A phenylalanine sits on a loop at the edge of this binding site, beside a stretch of β-strands where methionines, isoleucines and leucines mingle with charged side chains. It belongs to our target, a DUF6265 domain-containing protein from a Flavobacteriales bacterium. Every structure and outcome here is a prediction, with no affinity measurement behind it.

The target sequence: MKRFALLCSICLLATACSQKPTVTIADLDWIIGTRSSQQDQMLIYESWSKTSDELLTGKSYYTENGDTMLLETIEIKQIDGELFYCPAVSNQNEGKAIEFKLTSKNPNELVFENPKHDFPKKIVYIQEGNNINAWIEGDGKKISFYMSTIN

The starting design, a 64-residue helical minibinder: EEYVVDLSEATEEERRKFAFLLRAVLRAAERRGIRTAEEFVDLLREYGYRFPLRRLFDRFVKPR

Predicted starting complex, target first:
């Protein structure tokens, strides 16, 4: 009876059995690449690369007169099986990293949270083909951006 | 509430990034029809989050 019920559950849970219990850097190749976000009348670029099996590195920048002007570096890093989104604010100031912990389970719909941060408290990245639908939010405020691939 | 912008101790890189932030905000303020200093500072704060320049806003835009 128990073994028969398990086999029936396997048929219904085929998709669930294919889902990983924990999102890892290996699941996030869809983030790699260079995209632009139209912010009013300005283009902001965000470029991601895989630095190791446990680290993605991102850069936010704009271009002016053929020059690249860095705004921020970002890391998505895996520590003891957990994923963290870390804007690299420490590169310029006090050396303290602000970390947002992954709380979502779908590797194509990432929700990173830090409820103790003043703003944002959440950072969301959703895969849409080669594009990323992203936003930040907290305390009833939401700032949306959409990242389109540069082909 | 009143705010002052003081860049007297800013590095060249900080001045450049703050100028970028200001250009973006001024374009948005004009397009949105923003009329008050409070609305302008709120927009400047929002764009500090968008362009991850929050620390430049916190350091150089101060309430009186």
């Amino acid at each position: 009876m128990k073994r028969f019920a398990l086999l029936c559950s396997i048929c219904l849970l085929a998709t669930a059995c294919s889902q990983k219990p924990t999102v890892t850097i290996a699941d996030l190749d869809w983030i790699i690449g260079t995209r632009s976000s139209q912010q009013d009348q300005m283009l902001i670029y965000e470029s991601w690369s895989k630095t190791s099996d446990e680290l993605l590195t991102g850069k936010s920048y704009y271009t002016e007169n053929g020059d690249t002007m860095l705004l921020e570096t970002i890391e998505i890093k895996q520590i003891d099986g957990e994923l963290f989104y870390c804007p690299a604010v420490s590169n310029q100031n006090e050396g303290k990293a602000i970390e947002f912990k992954l709380t979502s389970k779908n590797p194509n719909e990432l929700v990173f949270e830090n409820p103790k941060h003043d703003f944002p408290k959440k950072i969301v990245y959703i895969q849409e083909g080669n594009n990323i639908n992203a936003w930040i939010e907290g305390d009833g405020k939401k700032i949306s951006f959409y990242m389109s691939t540069i082909n | 509430e009143e705010y002052v912008v003081d860049l007297s101790e800013a590095t060249e890189e900080e001045r450049r990034k703050f100028a970028f932030l200001l250009r973006a905000v001024l374009r948005a303020a004009e397009r949105r029809g923003i009329r008050t200093a409070e609305e302008f500072v709120d927009l400047l704060r929002e764009y500090g989050y968008r362009f991850p320049l929050r620390r430049l806003f916190d350091r150089f835009v101060k309430p009186r």

Each round mutates the best design so far, the incumbent, and is compared with it.

Round 1 is P52G. The binder's Pro52 lies in the loop between helices 2 and 3, resting against the target's Glu72. Predicted binding is stronger, and the mutation is kept. Glycine only grazes Leu71 and Glu72 on the target, so the benefit may come from a freer loop that lets the neighboring helices settle.

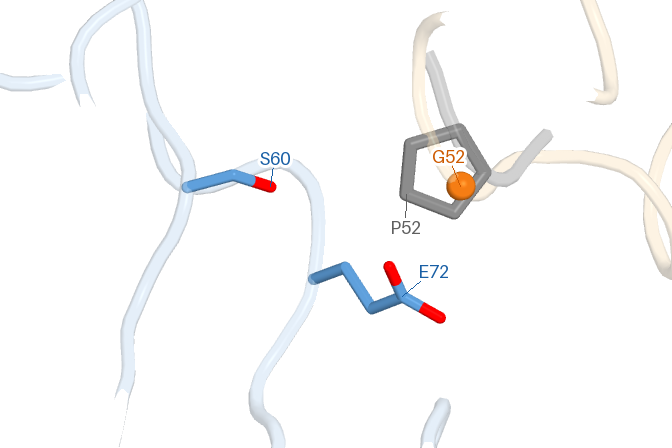
P52G near the target's Ser60 and Glu72, with the old side chain gray, the new one orange and target residues blue. In every panel, a dashed line is a polar contact in that particular model; some don't hold up in repeat predictions, and the text doesn't count them.

Round 2 pairs R23M with L53V. Arg23, on helix 1, forms a salt bridge with the target's Glu64, while Leu53, on helix 3, leans on the target's Leu71. Computed binding goes down sharply, and the variant cannot be placed reliably. Methionine has no charge and valine has less reach than leucine, so either could be responsible.

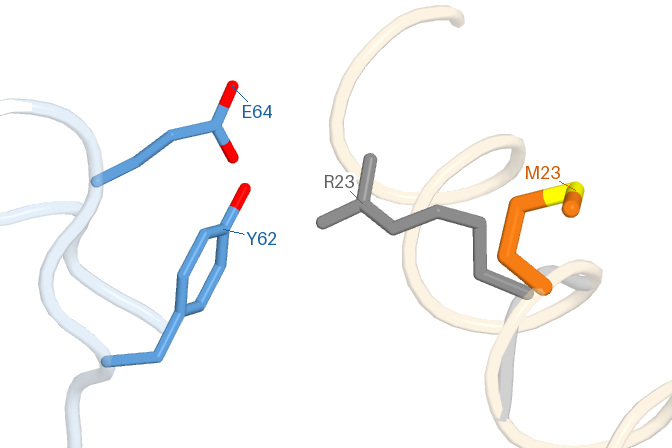
R23M overlaid on the incumbent's pose, with the target's Tyr62 and Glu64.

Round 3 tries A24P, where a helix 1 alanine touches the target's Met42. The calculation strongly disfavors it and finds no convincing binding mode. Proline cannot donate a backbone hydrogen bond, and probably distorts the helix in the middle of its binding face.

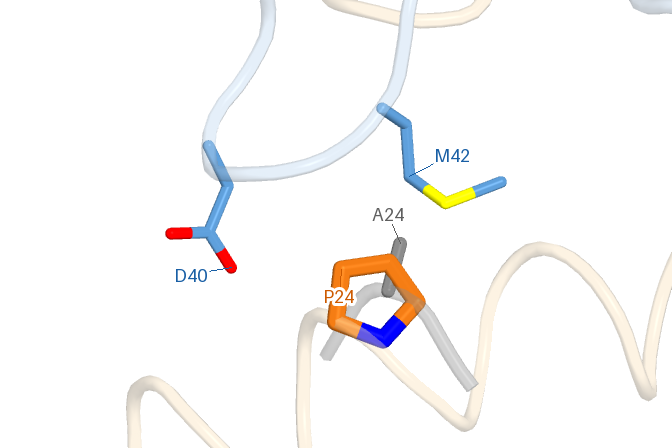
A24P beside the target's Asp40 and Met42.

Round 4 brings E46D to helix 2, where Glu46 lies against the target's Ile143. The mutation is predicted to improve binding greatly, and it joins the incumbent. Asp46 contacts the target's Phe119, the loop phenylalanine, and makes a salt bridge with Lys141. The shorter side chain seems to put the same charge in a more useful place. Elsewhere, the binder's Arg16 gains a hydrogen bond to the backbone of the target's Glu64, while its Arg54 lets go of the target's Asp118 and Phe119.

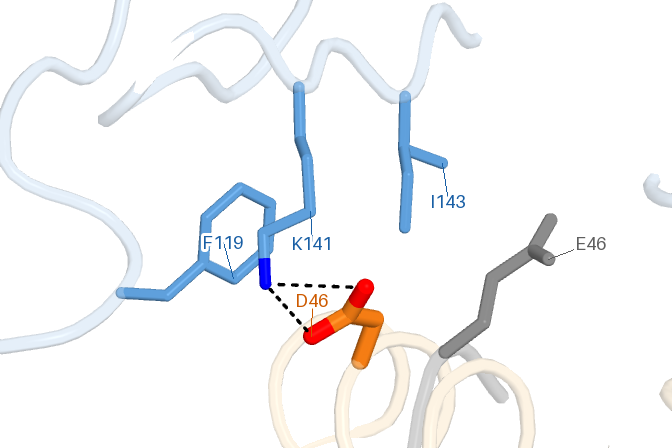
E46D with the target's Phe119, Lys141 and Ile143.

In round 5, D46G removes the side chain that meets the target's Phe119 and Lys141. Predicted binding is much weaker, with no trustworthy pose. Glycine offers the lysine no charged partner and tends to loosen helices, and both effects may matter.

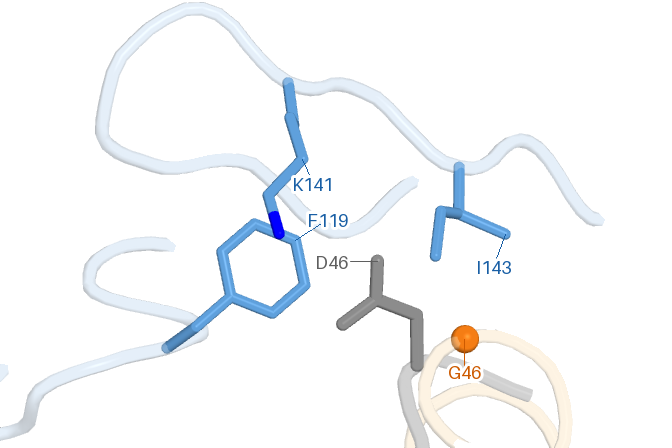
D46G with the target's Phe119, Lys141 and Ile143.

Round 6 tests F51L at the end of helix 2, where Phe51 touches the target's Gln39 and Ile44. It is predicted to weaken binding and is dropped. Leucine contacts Met42 and Ile44, and the whole binder shifts. Its Lys17 reaches the target's Leu71, but its Arg16 loses salt bridges to Glu64 and Asp67. In this setting, the smaller side chain may reseat the binder at the expense of those distant pairings.

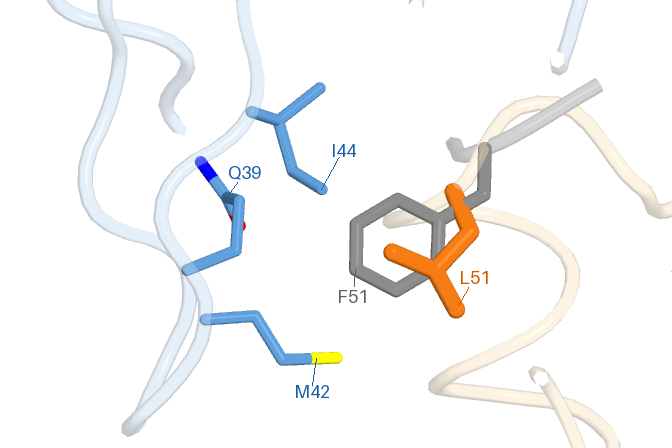
F51L among the target's Gln39, Met42 and Ile44.

Round 7 combines Y49D and R50A on helix 2. Tyr49 rests on the target's Phe119 and Pro120, and Arg50 hydrogen-bonds to Gln39 while lying across Ile143 and Phe145. Computed binding goes up, so both mutations carry forward. Asp49 still touches Phe119, Ala50 still touches Ile143 and Phe145, and the binder's Phe51 now reaches Phe145 too, although its Tyr47 loses the target's Asp40. Trimming bulk may help the helix fit this hydrophobic patch, but neither mutation can take the credit alone.

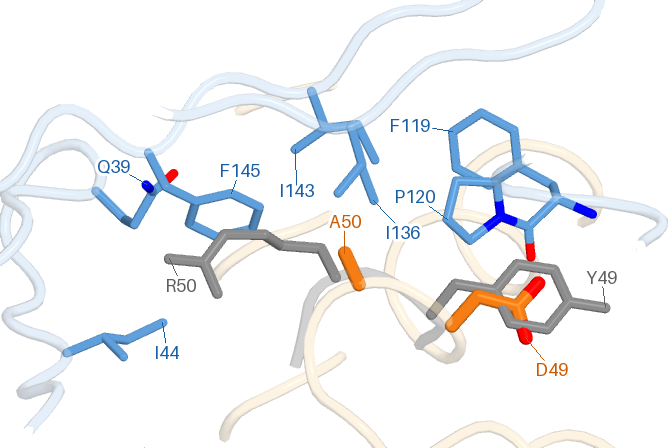
R50A and Y49D, with target residues including Gln39, Phe119, Ile143 and Phe145.

Round 8 introduces D49F and G52M. Asp49 contacts the target's Phe119, and Gly52 just brushes Leu71 and Glu72. The pair is predicted to impair binding severely. Yet both new side chains find partners on the target: Phe49 nestles among Pro87, Phe100, His117, Pro120, Ile123 and Ile136, and Met52 meets Ser60, Glu72 and Ile74. The cost may lie elsewhere, since the binder's Arg45 comes near the like-charged Lys141 of the target, and its Arg16 loses the hydrogen bond to Glu64's backbone. Extra hydrophobic contact does not guarantee a better design.

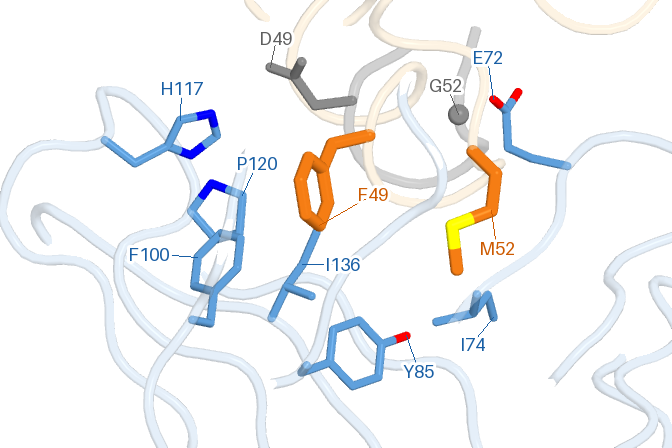
D49F and G52M, with target residues including Glu72, Ile74, Phe100, His117 and Pro120.

Round 9 applies R23W and R27L to helix 1. Arg23 touches the target's Met42 and pairs with Glu64, while Arg27 lies along Asp40 and hydrogen-bonds to Gln41. Predicted binding is far weaker, and the binder's position becomes uncertain. Hydrophobic replacements probably suit these acidic and polar neighbors poorly, though the two effects cannot be separated.

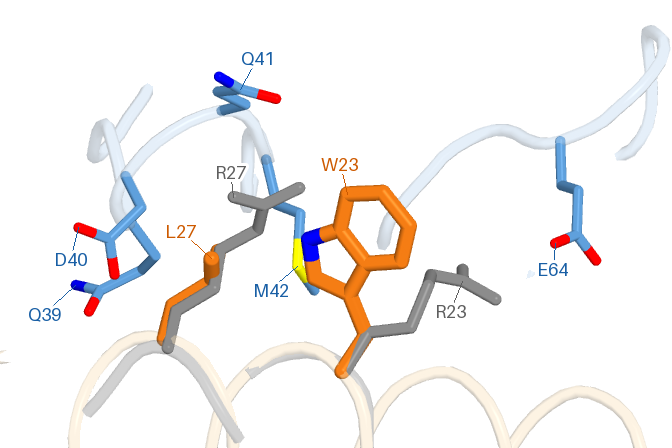
R23W and R27L overlaid on the incumbent's pose, with the target's Asp40, Gln41, Met42 and Glu64.

Round 10, D46K, reverses the charge of the aspartate that touches the target's Phe119 and pairs with Lys141. Computed binding falls steeply, leaving no dependable pose. A lysine here would likely repel Lys141. Taken with the glycine and glutamate results, this suggests the position needs both a negative charge and a short reach.

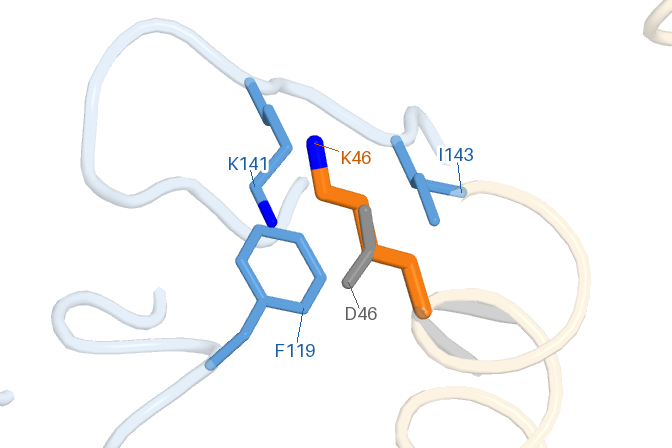
D46K overlaid on the incumbent's pose, with the target's Phe119, Lys141 and Ile143.

Round 11 makes D49S and A50Q, at residues that touch the target's Phe119 and its Ile143 and Phe145, respectively. The calculation disfavors the combination. Ser49 adds a hydrogen bond to the Phe119 backbone and Gln50 extends to Ile136, but the binder's Arg16 loses its bonds to the target's Tyr62 and Glu64. The binder's Arg45 again approaches Lys141. Both variants that replace Asp49 show this, hinting that its negative charge helps keep the two positive groups apart.

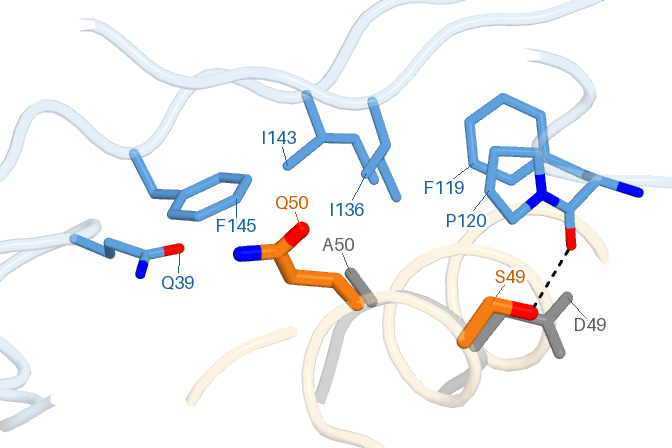
A50Q and D49S, with target residues including Phe119, Ile136, Ile143 and Phe145.

Round 12 is R16I. On helix 1, Arg16 forms salt bridges with the target's Glu64 and Asp67, hydrogen-bonds to Tyr62 and the Glu64 backbone, and lies against Met69. The mutation is predicted to weaken binding drastically, and no credible complex emerges. Isoleucine might still suit Met69, but it cannot replace arginine's charge or side-chain hydrogen bonds.

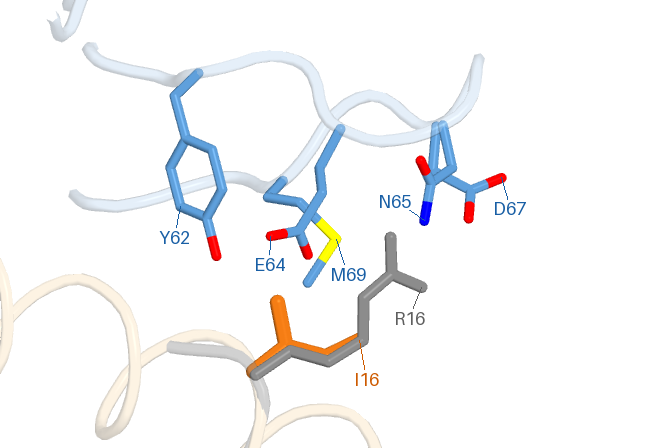
R16I overlaid on the incumbent's pose, with the target's Tyr62, Glu64, Asp67 and Met69.

Round 13 couples F20H with R31M, both on helix 1. Phe20 sits among the target's Met42, Ile44, Tyr62 and Leu71, and Arg31 forms a salt bridge with Asp40. Computed binding drops a long way, and the docking is unreliable. Histidine is rather polar for that hydrophobic patch and methionine cannot pair with an acid, so either or both may be to blame.

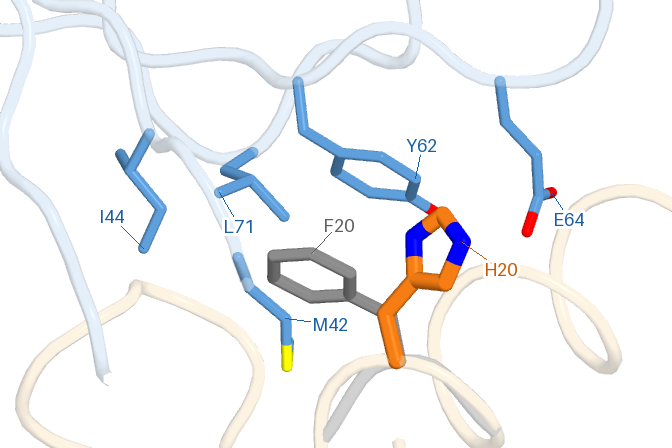
F20H overlaid on the incumbent's pose, with the target's Met42, Ile44, Tyr62 and Leu71.

Round 14 combines A24L with F51L. Ala24 makes only glancing contact with the target's Met42, and Phe51 rests on Ile44 and Phe145. Predicted binding is stronger, and both mutations enter the incumbent. Leu24 reaches Gln39 and Met42, and Leu51 keeps the phenylalanine's partners. The binder's Phe20 and Ala50 lose touch with the target's Leu71 and Ile143, respectively. F51L alone was disfavored in round 6, so growth at position 24 may complement shrinkage at 51. However, positions 49 and 50 have also changed since then, and A24L has not been tested alone.

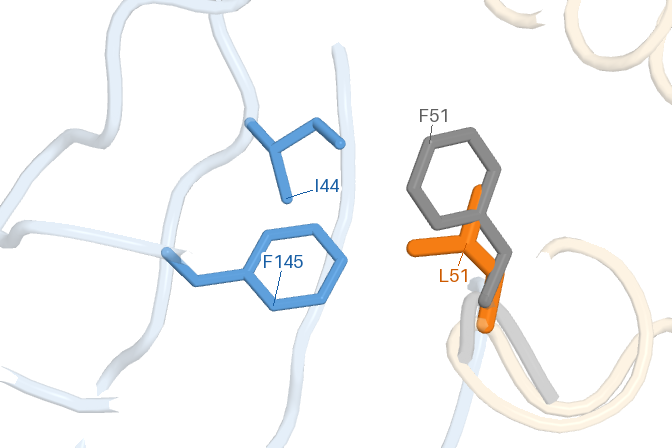
F51L with the target's Ile44 and Phe145.

Round 15 tries K17F on helix 1, where Lys17 lies along the target's Met69 and hydrogen-bonds to the backbone of Leu70. It is heavily disfavored by the calculation, which yields no reliable placement. The neighbors are hydrophobic, but phenylalanine cannot make that side-chain hydrogen bond, and its rigid ring may fit poorly.

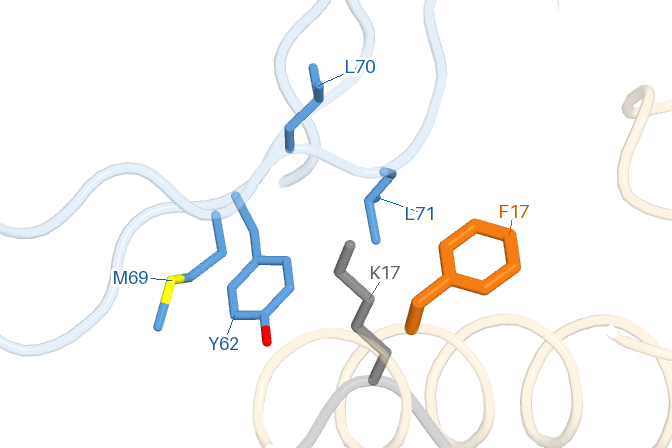
K17F beside the target's Tyr62, Met69, Leu70 and Leu71.

Round 16 brings E13D and L51Q. Glu13, on helix 1, skims the target's Met69, while Leu51 contacts Ile44 and Phe145. Together they are predicted to impair binding greatly, and the pose is left in doubt. A polar amide in a hydrophobic patch is a plausible cause, though aspartate could also destabilize helix 1.

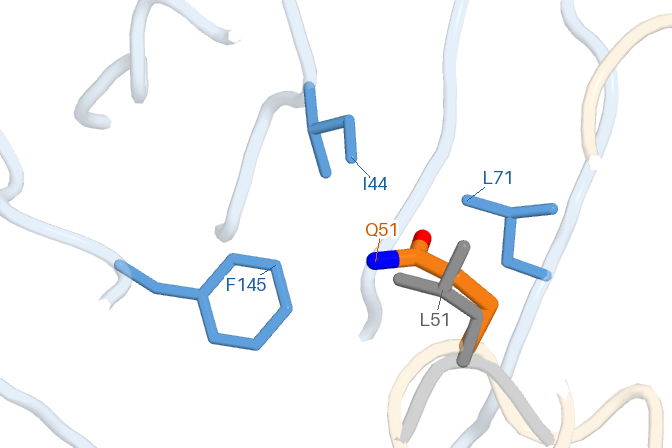
L51Q overlaid on the incumbent's pose, with the target's Ile44, Leu71 and Phe145.

Round 17 applies R16I to the updated incumbent, whose Arg16 still engages the target's Tyr62, Glu64, Asp67 and Met69. Once again predicted binding is much weaker, with no clear binding mode. The new leucines apparently cannot make up for losing this polar network.

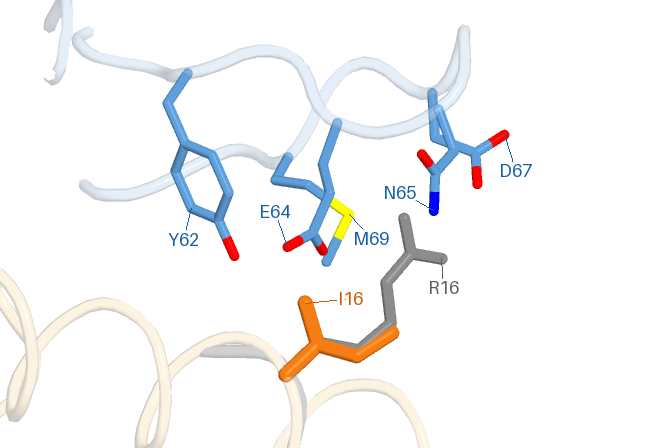
R16I overlaid on the updated incumbent's pose, with the target's Tyr62, Glu64, Asp67 and Met69.

The best design overall comes from round 14 and carries A24L, E46D, Y49D, R50A, F51L and P52G. Its interface is modelled with confidence, and its predicted binding is far stronger than the starting design's.

The final sequence: EEYVVDLSEATEEERRKFAFLLRLVLRAAERRGIRTAEEFVDLLRDYGDALGLRRLFDRFVKPR

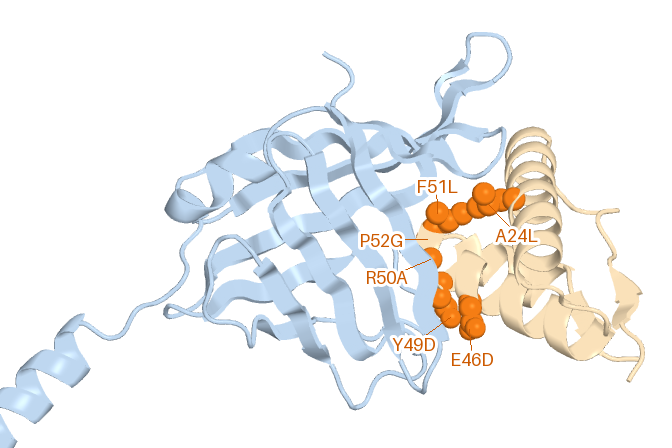
The final complex, with the target pale blue, the binder pale orange and side chains that differ from the start as orange spheres.

For this target, the predictions favor a hydrophobic center with well-placed charges around it. In the center, the binder's Phe20, Leu24 and Leu51 cover the target's Met42, Ile44, Tyr62 and Phe145, with a small Ala50 alongside, Leu53 against the target's Leu71 and a flexible Gly52 in the loop. Around it, the clearest preferences are for arginine at binder position 16, facing Glu64 and Asp67, lysine at 17, reaching the Leu70 backbone, and aspartate at 46, facing Lys141. Arginines at 23, 27 and 31, near the target's Met42 and Asp40, and aspartate at 49 also look worth keeping, though they were only changed in pairs.

The calculations disfavor proline in the middle of helix 1 and hydrophobic replacements for the charged anchors. With less certainty, they also argue against polar side chains in the center, added bulk at positions 49 and 52, and local gains that pull Arg16 away from its partners.